The binder covers a patch of strands and loops on the bacterial urease accessory protein UreE, where exposed hydrophobic side chains lie among charged and polar ones. It is a helical minibinder of 65 residues, and it meets this surface with its first two helices and the loop between them. All structures and effects on binding described here are inferred by computation, and none has been observed in an experiment.

Target sequence: MVIFDHRLETVPDATTWDLPLTAEERGRTRYRFDKPGFPSLFIQLPRGSFLRPGDCLGSPTGETITILAADEPLLHLTSGDRLILLKAAYHLGNRHVPLEVNLDYLRLAPDPVLADMLRGLGVRVAEITAPFFPERGAFHSH

Starting binder: MSAEERARDLFATAYRPEQERHARHLVRYMIRQARKAGDEDLARRLEEVLAEGERQIEERRRRAQ

This is the structural model for those sequences.
Amino acid sequence: MVIFDHRLETVPDATTWDLPLTAEERGRTRYRFDKPGFPSLFIQLPRGSFLRPGDCLGSPTGETITILAADEPLLHLTSGDRLILLKAAYHLGNRHVPLEVNLDYLRLAPDPVLADMLRGLGVRVAEITAPFFPERGAFHSH
Amino acid sequence: MSAEERARDLFATAYRPEQERHARHLVRYMIRQARKAGDEDLARRLEEVLAEGERQIEERRRRAQ
């Protein structure tokens, strides 16, 4: 069992392990991760901490990890009309949906009801598997 | 999507610092896996993608200053 209890100030070129976590998993600050090919890993960070992809953590015994964003099922939203995407982001944010906002697309977790609503707004909706980088703060409405 | 195409996409969509860090670390990991598998051609192509991605990040930082 390995406990990771602090962030590294200097990001090393390589760490003992690279740990892919979903966006939901990256919000857990006191949690055990049992992943294939790893010993039991515990993350014990102060309450209110948030793991970002690329963050590096250390253990008292000298092990280090790099947090990566795992691939997960997502809806990928695009439009040829920028205003449609802006309106979609507003409506999804108003519903407290964890949402990845990027220059040319939005992403969210799969939801058939939201997918239908978004198509009704004129949004192109595709199902993909990719890393998820939702805007910070959207997770507080759980 | 090929590993090389995925690596390019990671950098092309990396607008925030954590996305830049993720792209950097994941592509370095992909390079290590390619070499472990003996695929030196893939490793070399991924190194080229990493180098180009680093230049794009640096250029964006200079423009923001």

In the starting model, the binder's first helix and loop lie by the target's Asp71, Asn102, Leu103 and Glu135. The second helix runs from the target's Pro53 and Phe133, across Leu68 and Thr66, to Asp18. Each variant is made from the best design so far and compared with it, and swaps are always in the binder.

## Tryptophan at 15

With tryptophan in place of Tyr15, in the binder's loop, the ranking is essentially unchanged. Both rings rest against the target's Asn102 and Leu103, so the larger one finds no new partner. The starting design is retained.

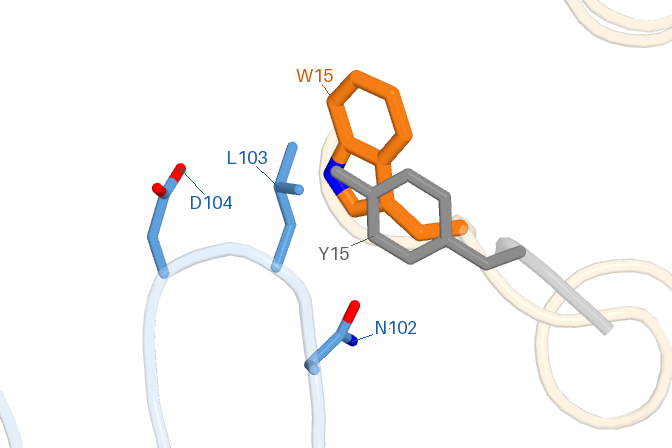
Tryptophan in place of Tyr15 beside the target's Asn102, Leu103 and Asp104, with the old side chain gray, the new one orange and target residues blue. Here and below, any dashes link polar atoms that lie close in one sampled model; some don't hold up in repeat predictions, and the text doesn't count them.

## Phenylalanine at 19 and 25

This variant puts phenylalanine in place of both Gln19 and His25 in the second helix, and it ranks worse. Gln19 lies against the target's Phe133 and His25 against Thr66, but the variant cannot be placed reliably on the target. Rigid, nonpolar rings may fit these sites poorly, though either swap could be responsible. Neither is kept.

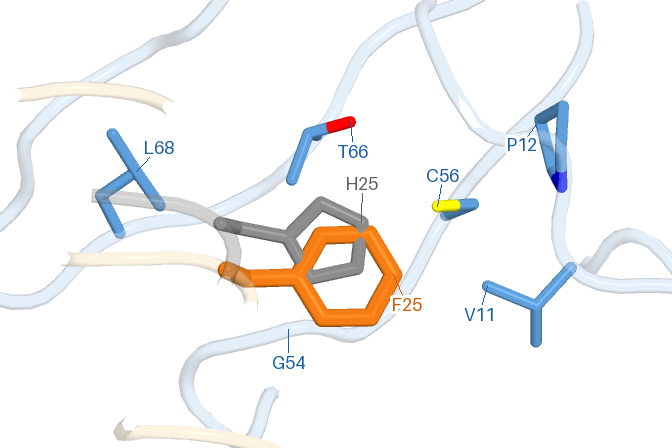
Phenylalanine in place of His25, with the target's Val11, Gly54, Thr66 and Leu68.

## Glutamate at 25

Glutamate in place of His25 is predicted to be tolerated, without a gain. It leans on the target's Thr66 as histidine does, which suggests that this contact needs no ring and can accommodate a negative charge. His25 stays.

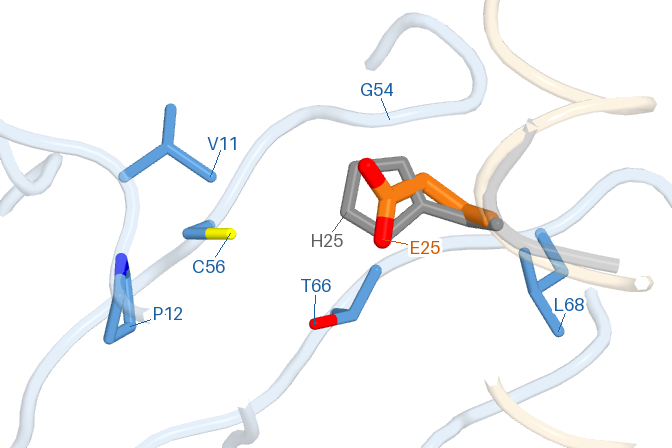
Glutamate in place of His25, with the target's Val11, Gly54, Thr66 and Leu68.

## Leucine at 13, asparagine at 19

Leucine in place of Thr13, in the first helix, and asparagine in place of Gln19 together come out behind in the prediction. Thr13 makes a backbone hydrogen bond to the target's Asn102, and the variant's position on the target is uncertain. Leucine might crowd that close approach, or the shorter asparagine might fall short of the target's Phe133. Both swaps are dropped.

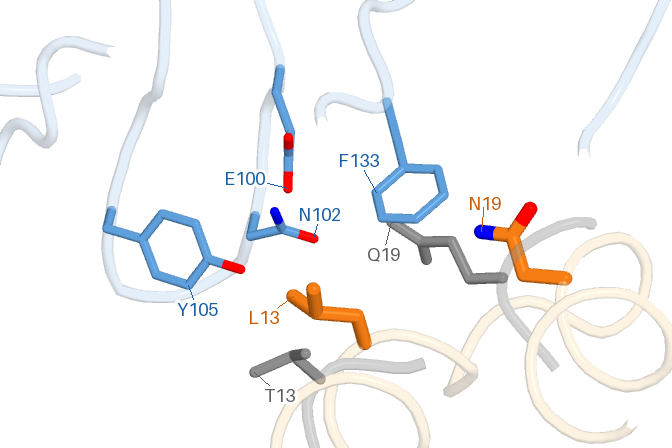
Leucine in place of Thr13 and asparagine in place of Gln19, with the target's Glu100, Asn102, Tyr105 and Phe133.

## Alanine at 21

The modelled interface improves with alanine in place of Arg21, in the second helix. Arginine lies on the target's Gly54, hydrogen bonds to its backbone and forms a salt bridge with Asp55, whereas alanine only grazes Pro53 and Gly54. The lost contacts do not explain a gain. Possibly a small, helix-favoring residue lets the helix settle more comfortably. This becomes the best design so far.

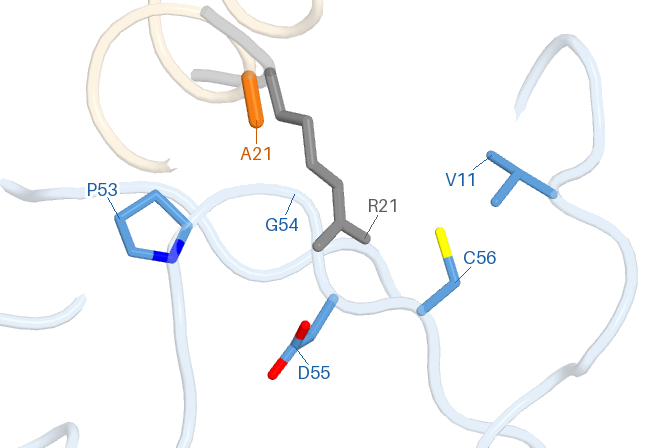
Alanine in place of Arg21, with the target's Pro53, Gly54 and Asp55.

## Arginine at 15

Arginine in place of Tyr15 ranks better. Tyrosine at this stage rests on the target's Leu103, while arginine makes only light contact with Asn102 and Leu103, so closer packing is not the explanation. A flexible, charged side chain may suit this loop position on a generally acidic surface, although no salt bridge appears. Arg15 is carried forward.

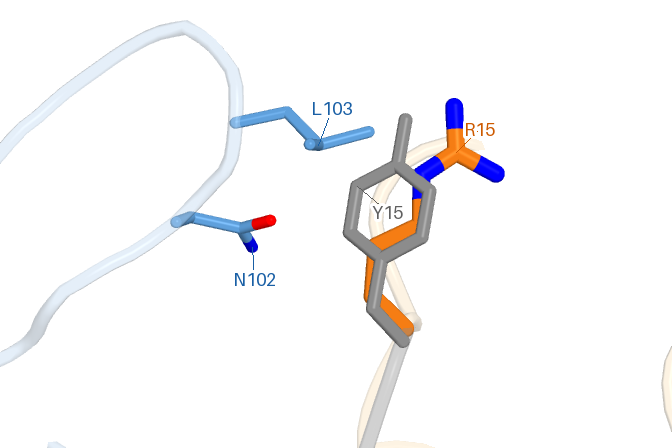
Arginine in place of Tyr15, with the target's Asn102 and Leu103.

## Aspartate at 29

With aspartate in place of Tyr29, farther along the second helix, the modelled interface deteriorates. Tyrosine rests against the target's Asp18, and the swap brings a second negative charge close to that residue.

The effects spread along the helix. The binder's His25 leaves the target's Gly54, contacts Leu68 and hydrogen bonds to Asp18. The binder's Arg32 loses its salt bridge to that aspartate, and the binder's Glu18 loses one to the target's Arg136. Repulsion plausibly shifts the helix, and Tyr29 is retained.

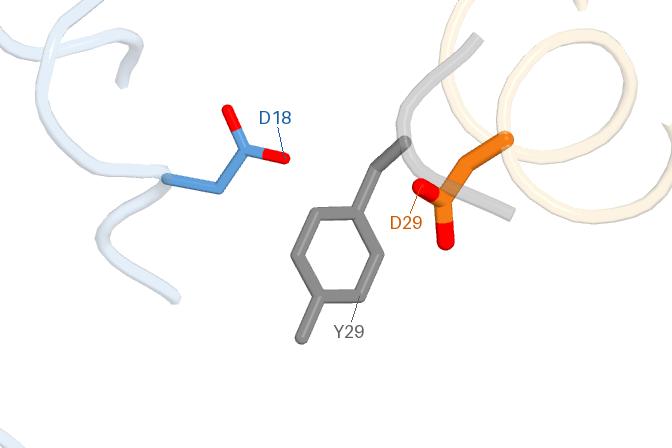
Aspartate in place of Tyr29, with the target's Asp18.

## Glutamine at 6, proline at 21

A variant with glutamine in place of Arg6, in the first helix, and proline in place of Ala21 ranks far worse. No dependable model of the complex emerges. Glutamine lacks the charge for Arg6's salt bridge to the target's Asp71, and proline may distort the second helix where it passes Pro53 and Gly54. Either could account for the loss, and both are discarded.

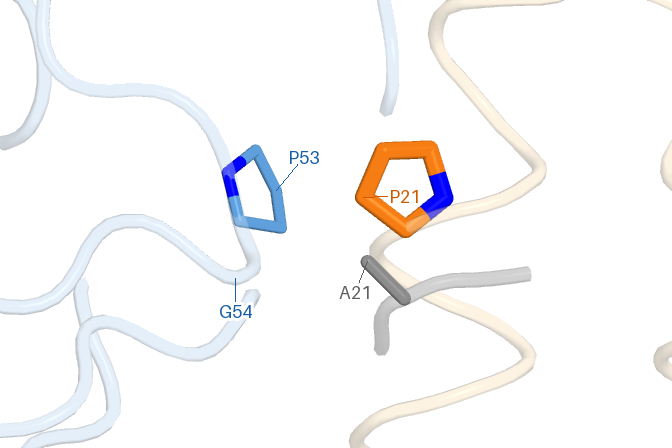
Proline in place of Ala21, with the target's Pro53 and Gly54.

## Leucine at 16, serine at 18

Leucine in place of Arg16, in the loop, combined with serine in place of Glu18, early in the second helix, is predicted to be severely damaging. Arg16 lies on the target's Phe133, hydrogen bonds to its backbone and pairs with Glu135. Glu18 contacts the target's Arg52, Pro53 and Phe133 and pairs with Arg136. The variant removes both charges and has no well-defined placement, so the two effects cannot be separated. It is not kept.

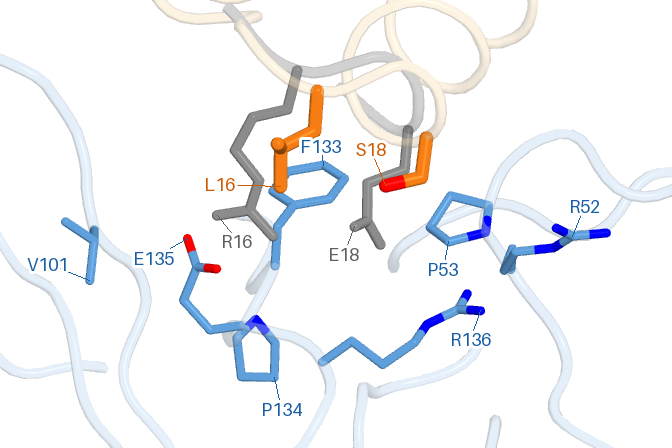
Leucine in place of Arg16 and serine in place of Glu18, with the target's Arg52, Pro53, Phe133, Glu135 and Arg136.

## Phenylalanine at 15

Phenylalanine in place of Arg15 comes out behind in the prediction. Its ring sits more fully against the target's Asn102 and Leu103 than arginine does, much as tyrosine and tryptophan did. Taken together, these variants suggest that aromatic packing brings little benefit here. Arg15 stays.

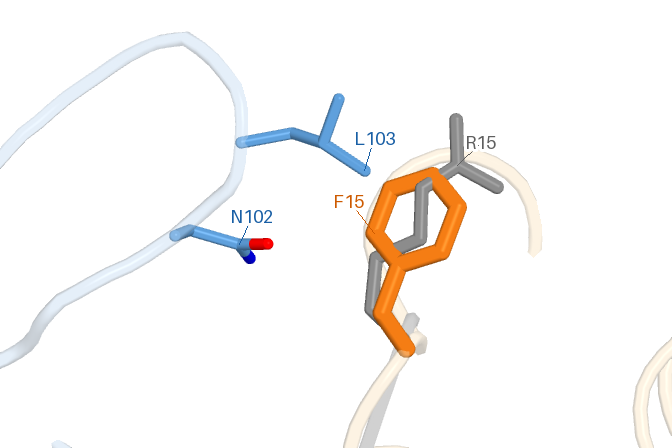
Phenylalanine in place of Arg15, with the target's Asn102 and Leu103.

## Phenylalanine at 18

The modelled interface deteriorates sharply with phenylalanine in place of Glu18. Although a ring might seem suited to the target's Pro53 and Phe133, the binder no longer finds a convincing position. Bulk, or the loss of a negative charge near the target's Arg52 and Arg136, could be the cause. The swap is dropped.

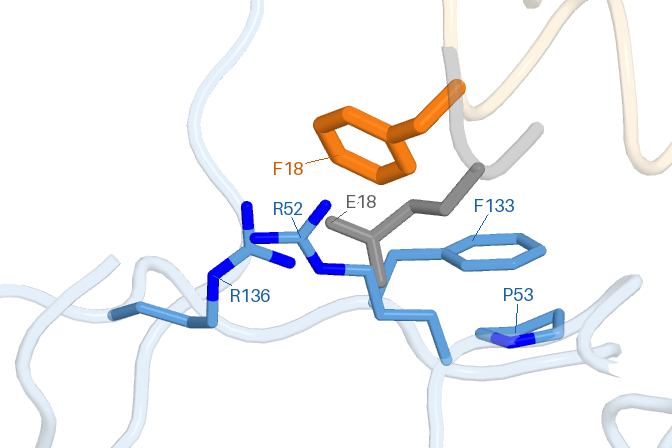
Phenylalanine in place of Glu18, with the target's Arg52, Pro53, Phe133 and Arg136.

## Proline at 18

Proline in place of Glu18 ranks far worse. It cannot form glutamate's salt bridge with the target's Arg136, and it constrains the backbone near the start of the helix. The arrangement of the complex is too uncertain to show which matters more. Glu18 remains.

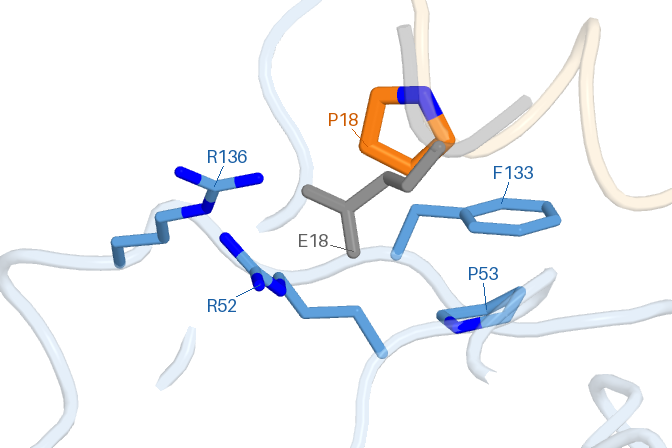
Proline in place of Glu18, with the target's Arg52, Pro53, Phe133 and Arg136.

## Leucine at 18

With leucine in place of Glu18, the variant falls far behind in the prediction. Its placement is again unresolved. Leucine is close to glutamate in size and suits a helix, so bulk and backbone strain are unlikely to be the whole explanation at this position. The shared feature is the missing negative charge beside the target's arginines. Leucine is not adopted.

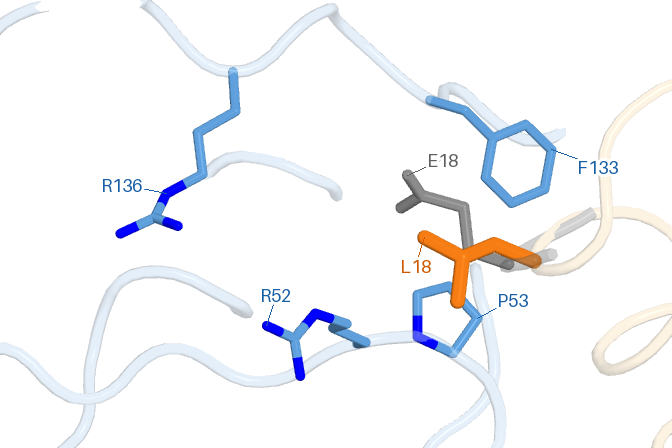
Leucine in place of Glu18, with the target's Arg52, Pro53, Phe133 and Arg136.

## Aspartate at 18, methionine at 19

Aspartate in place of Glu18 together with methionine in place of Gln19 is predicted to be advantageous. Aspartate still touches the target's Pro53 and Phe133 but loses the contact with Arg52 and the salt bridge to Arg136. That bridge is thus dispensable here, though a nearby negative charge may still matter.

Gln19 at this stage hydrogen bonds to the target's Glu100 and lies on Phe133. Methionine gives up the bond and rests against both residues, perhaps because its flexible, nonpolar chain fits well along the ring. Neither swap can be credited alone, and both pass into the best design so far.

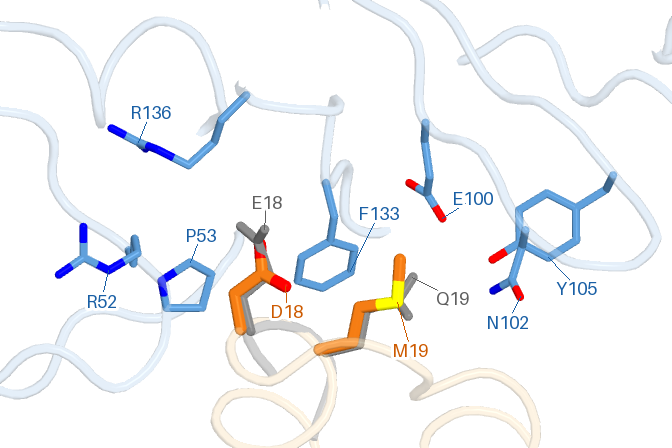
Aspartate in place of Glu18 and methionine in place of Gln19, with the target's Pro53, Glu100, Phe133 and Arg136.

## Alanine at 26, lysine at 29

With alanine in place of Leu26 and lysine in place of Tyr29, both in the second helix, the design ranks better. Leucine and alanine alike only brush the target's Leu68. Tyr29 by now scarcely reaches the target's Asp18, whereas lysine lies against it. Elsewhere, the binder's own Asp18 loses contact with the target's Phe133.

A positive charge beside the target's aspartate is a plausible source of the gain, but no salt bridge is modelled for lysine, and alanine may contribute. Both swaps are kept.

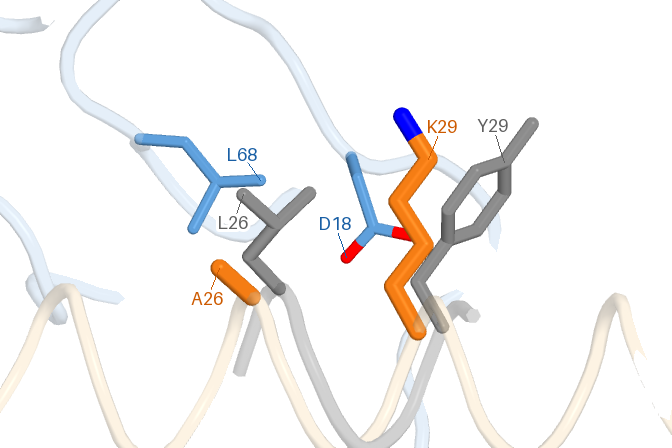
Alanine in place of Leu26 and lysine in place of Tyr29, with the target's Asp18 and Leu68.

## Arginine at 25, histidine at 36

Arginine in place of His25 and histidine in place of Lys36 leave the ranking about level. Arginine keeps the contact with the target's Thr66 and adds hydrogen bonds to it and to the backbone of Pro12 and Asp13. Position 36, farther along the second helix, has no consistent target contact with either side chain. The added bonds bring no net predicted benefit, and neither swap is retained.

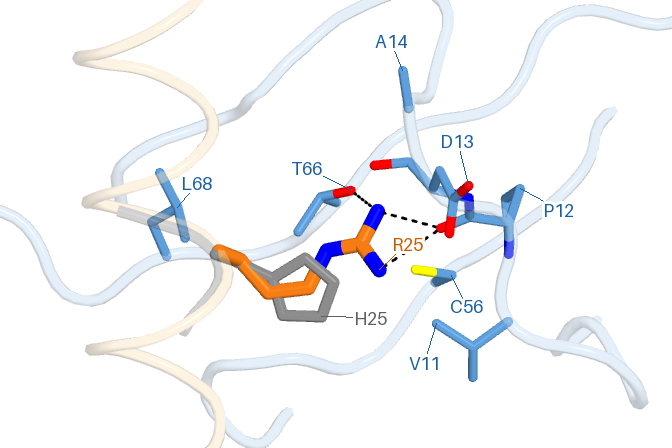
Arginine in place of His25, with the target's Pro12, Asp13 and Thr66.

## Leucine at 17, glutamate at 29

The pairing of leucine in place of Pro17 with glutamate in place of Lys29 comes out far behind in the prediction. The binder has no credible placement. Glutamate reverses the charge beside the target's Asp18, recalling the earlier aspartate swap. Pro17 makes no lasting target contact but may help shape the start of the second helix, so its loss could also matter. Both swaps are discarded.

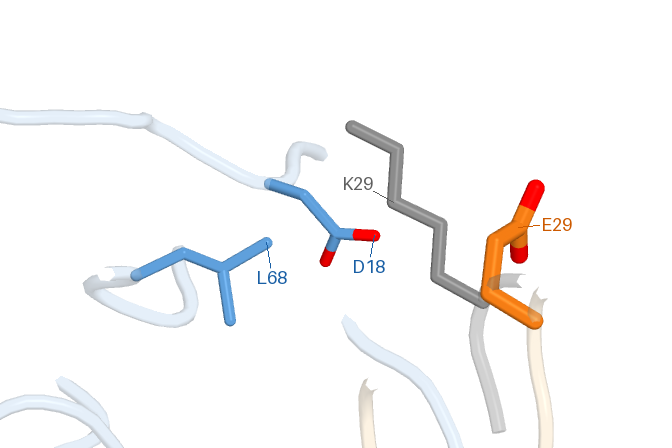
Glutamate in place of Lys29, with the target's Asp18 and Leu68.

## Arginine at 22

Arginine in place of His22, in the second helix, is predicted to be highly damaging. Histidine nestles among the target's Pro53, Leu68, Ala69, Pro131 and Phe133 and hydrogen bonds to the backbone of Ala69. With arginine, no trustworthy complex is obtained. A long, charged side chain probably cannot fit this largely nonpolar hollow as the compact ring does. His22 stays.

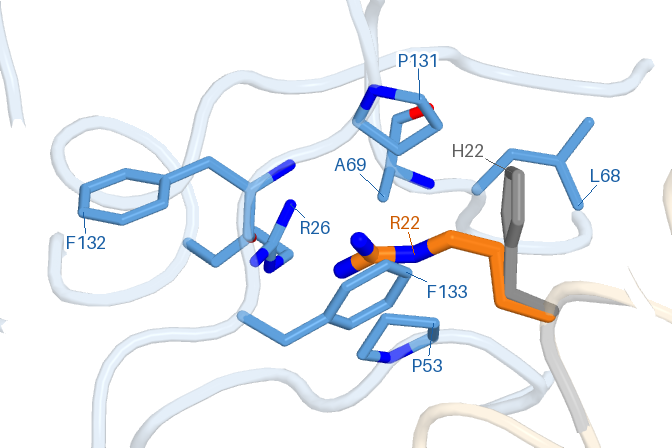
Arginine in place of His22, laid onto the earlier design's pose, with the target's Pro53, Leu68, Ala69, Pro131 and Phe133.

## The resulting design

The best design overall carries Arg15, Asp18, Met19, Ala21, Ala26 and Lys29. It ranks far better than the starting binder, and its interface is predicted with confidence.

Final binder: MSAEERARDLFATARRPDMEAHARHAVRKMIRQARKAGDEDLARRLEEVLAEGERQIEERRRRAQ

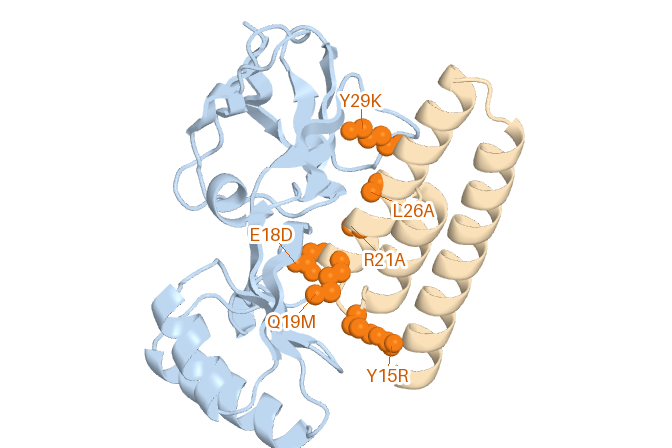
The whole final complex, with the target pale blue, the binder pale orange and side chains that differ from the start as orange spheres.

## What the target asks of a binder

The predictions favor an interface centered on the binder's His22, a compact ring that fills the hollow by the target's Pro53, Leu68 and Phe133 and bonds to the backbone of Ala69. Beside it they favor an acidic residue at binder position 18, with aspartate there and methionine at 19 the best combination tried.

Around this center, the preferred design sets positive side chains against the target's acids: Arg6 at Asp71, Arg16 at Glu135, and Lys29 and Arg32 at Asp18. The binder's Thr13 adds a backbone hydrogen bond to the target's Asn102 and rests on Tyr105. The individual importance of these residues is less certain, since Arg32 is never swapped and the others change only in pairs. Arginine is favored over an aromatic ring at binder position 15, and alanine over arginine at 21. Position 25 accepts polar side chains of either charge, and alanine suffices at 26.

The predictions argue against arginine at binder position 22, nonpolar residues or proline at 18, and a negative charge at 29. Proline at 21 is also suspect, though it appears only alongside another swap. Added packing or hydrogen bonds do not by themselves mean stronger predicted binding, and a fit of shape and charge to each site appears to be the better guide.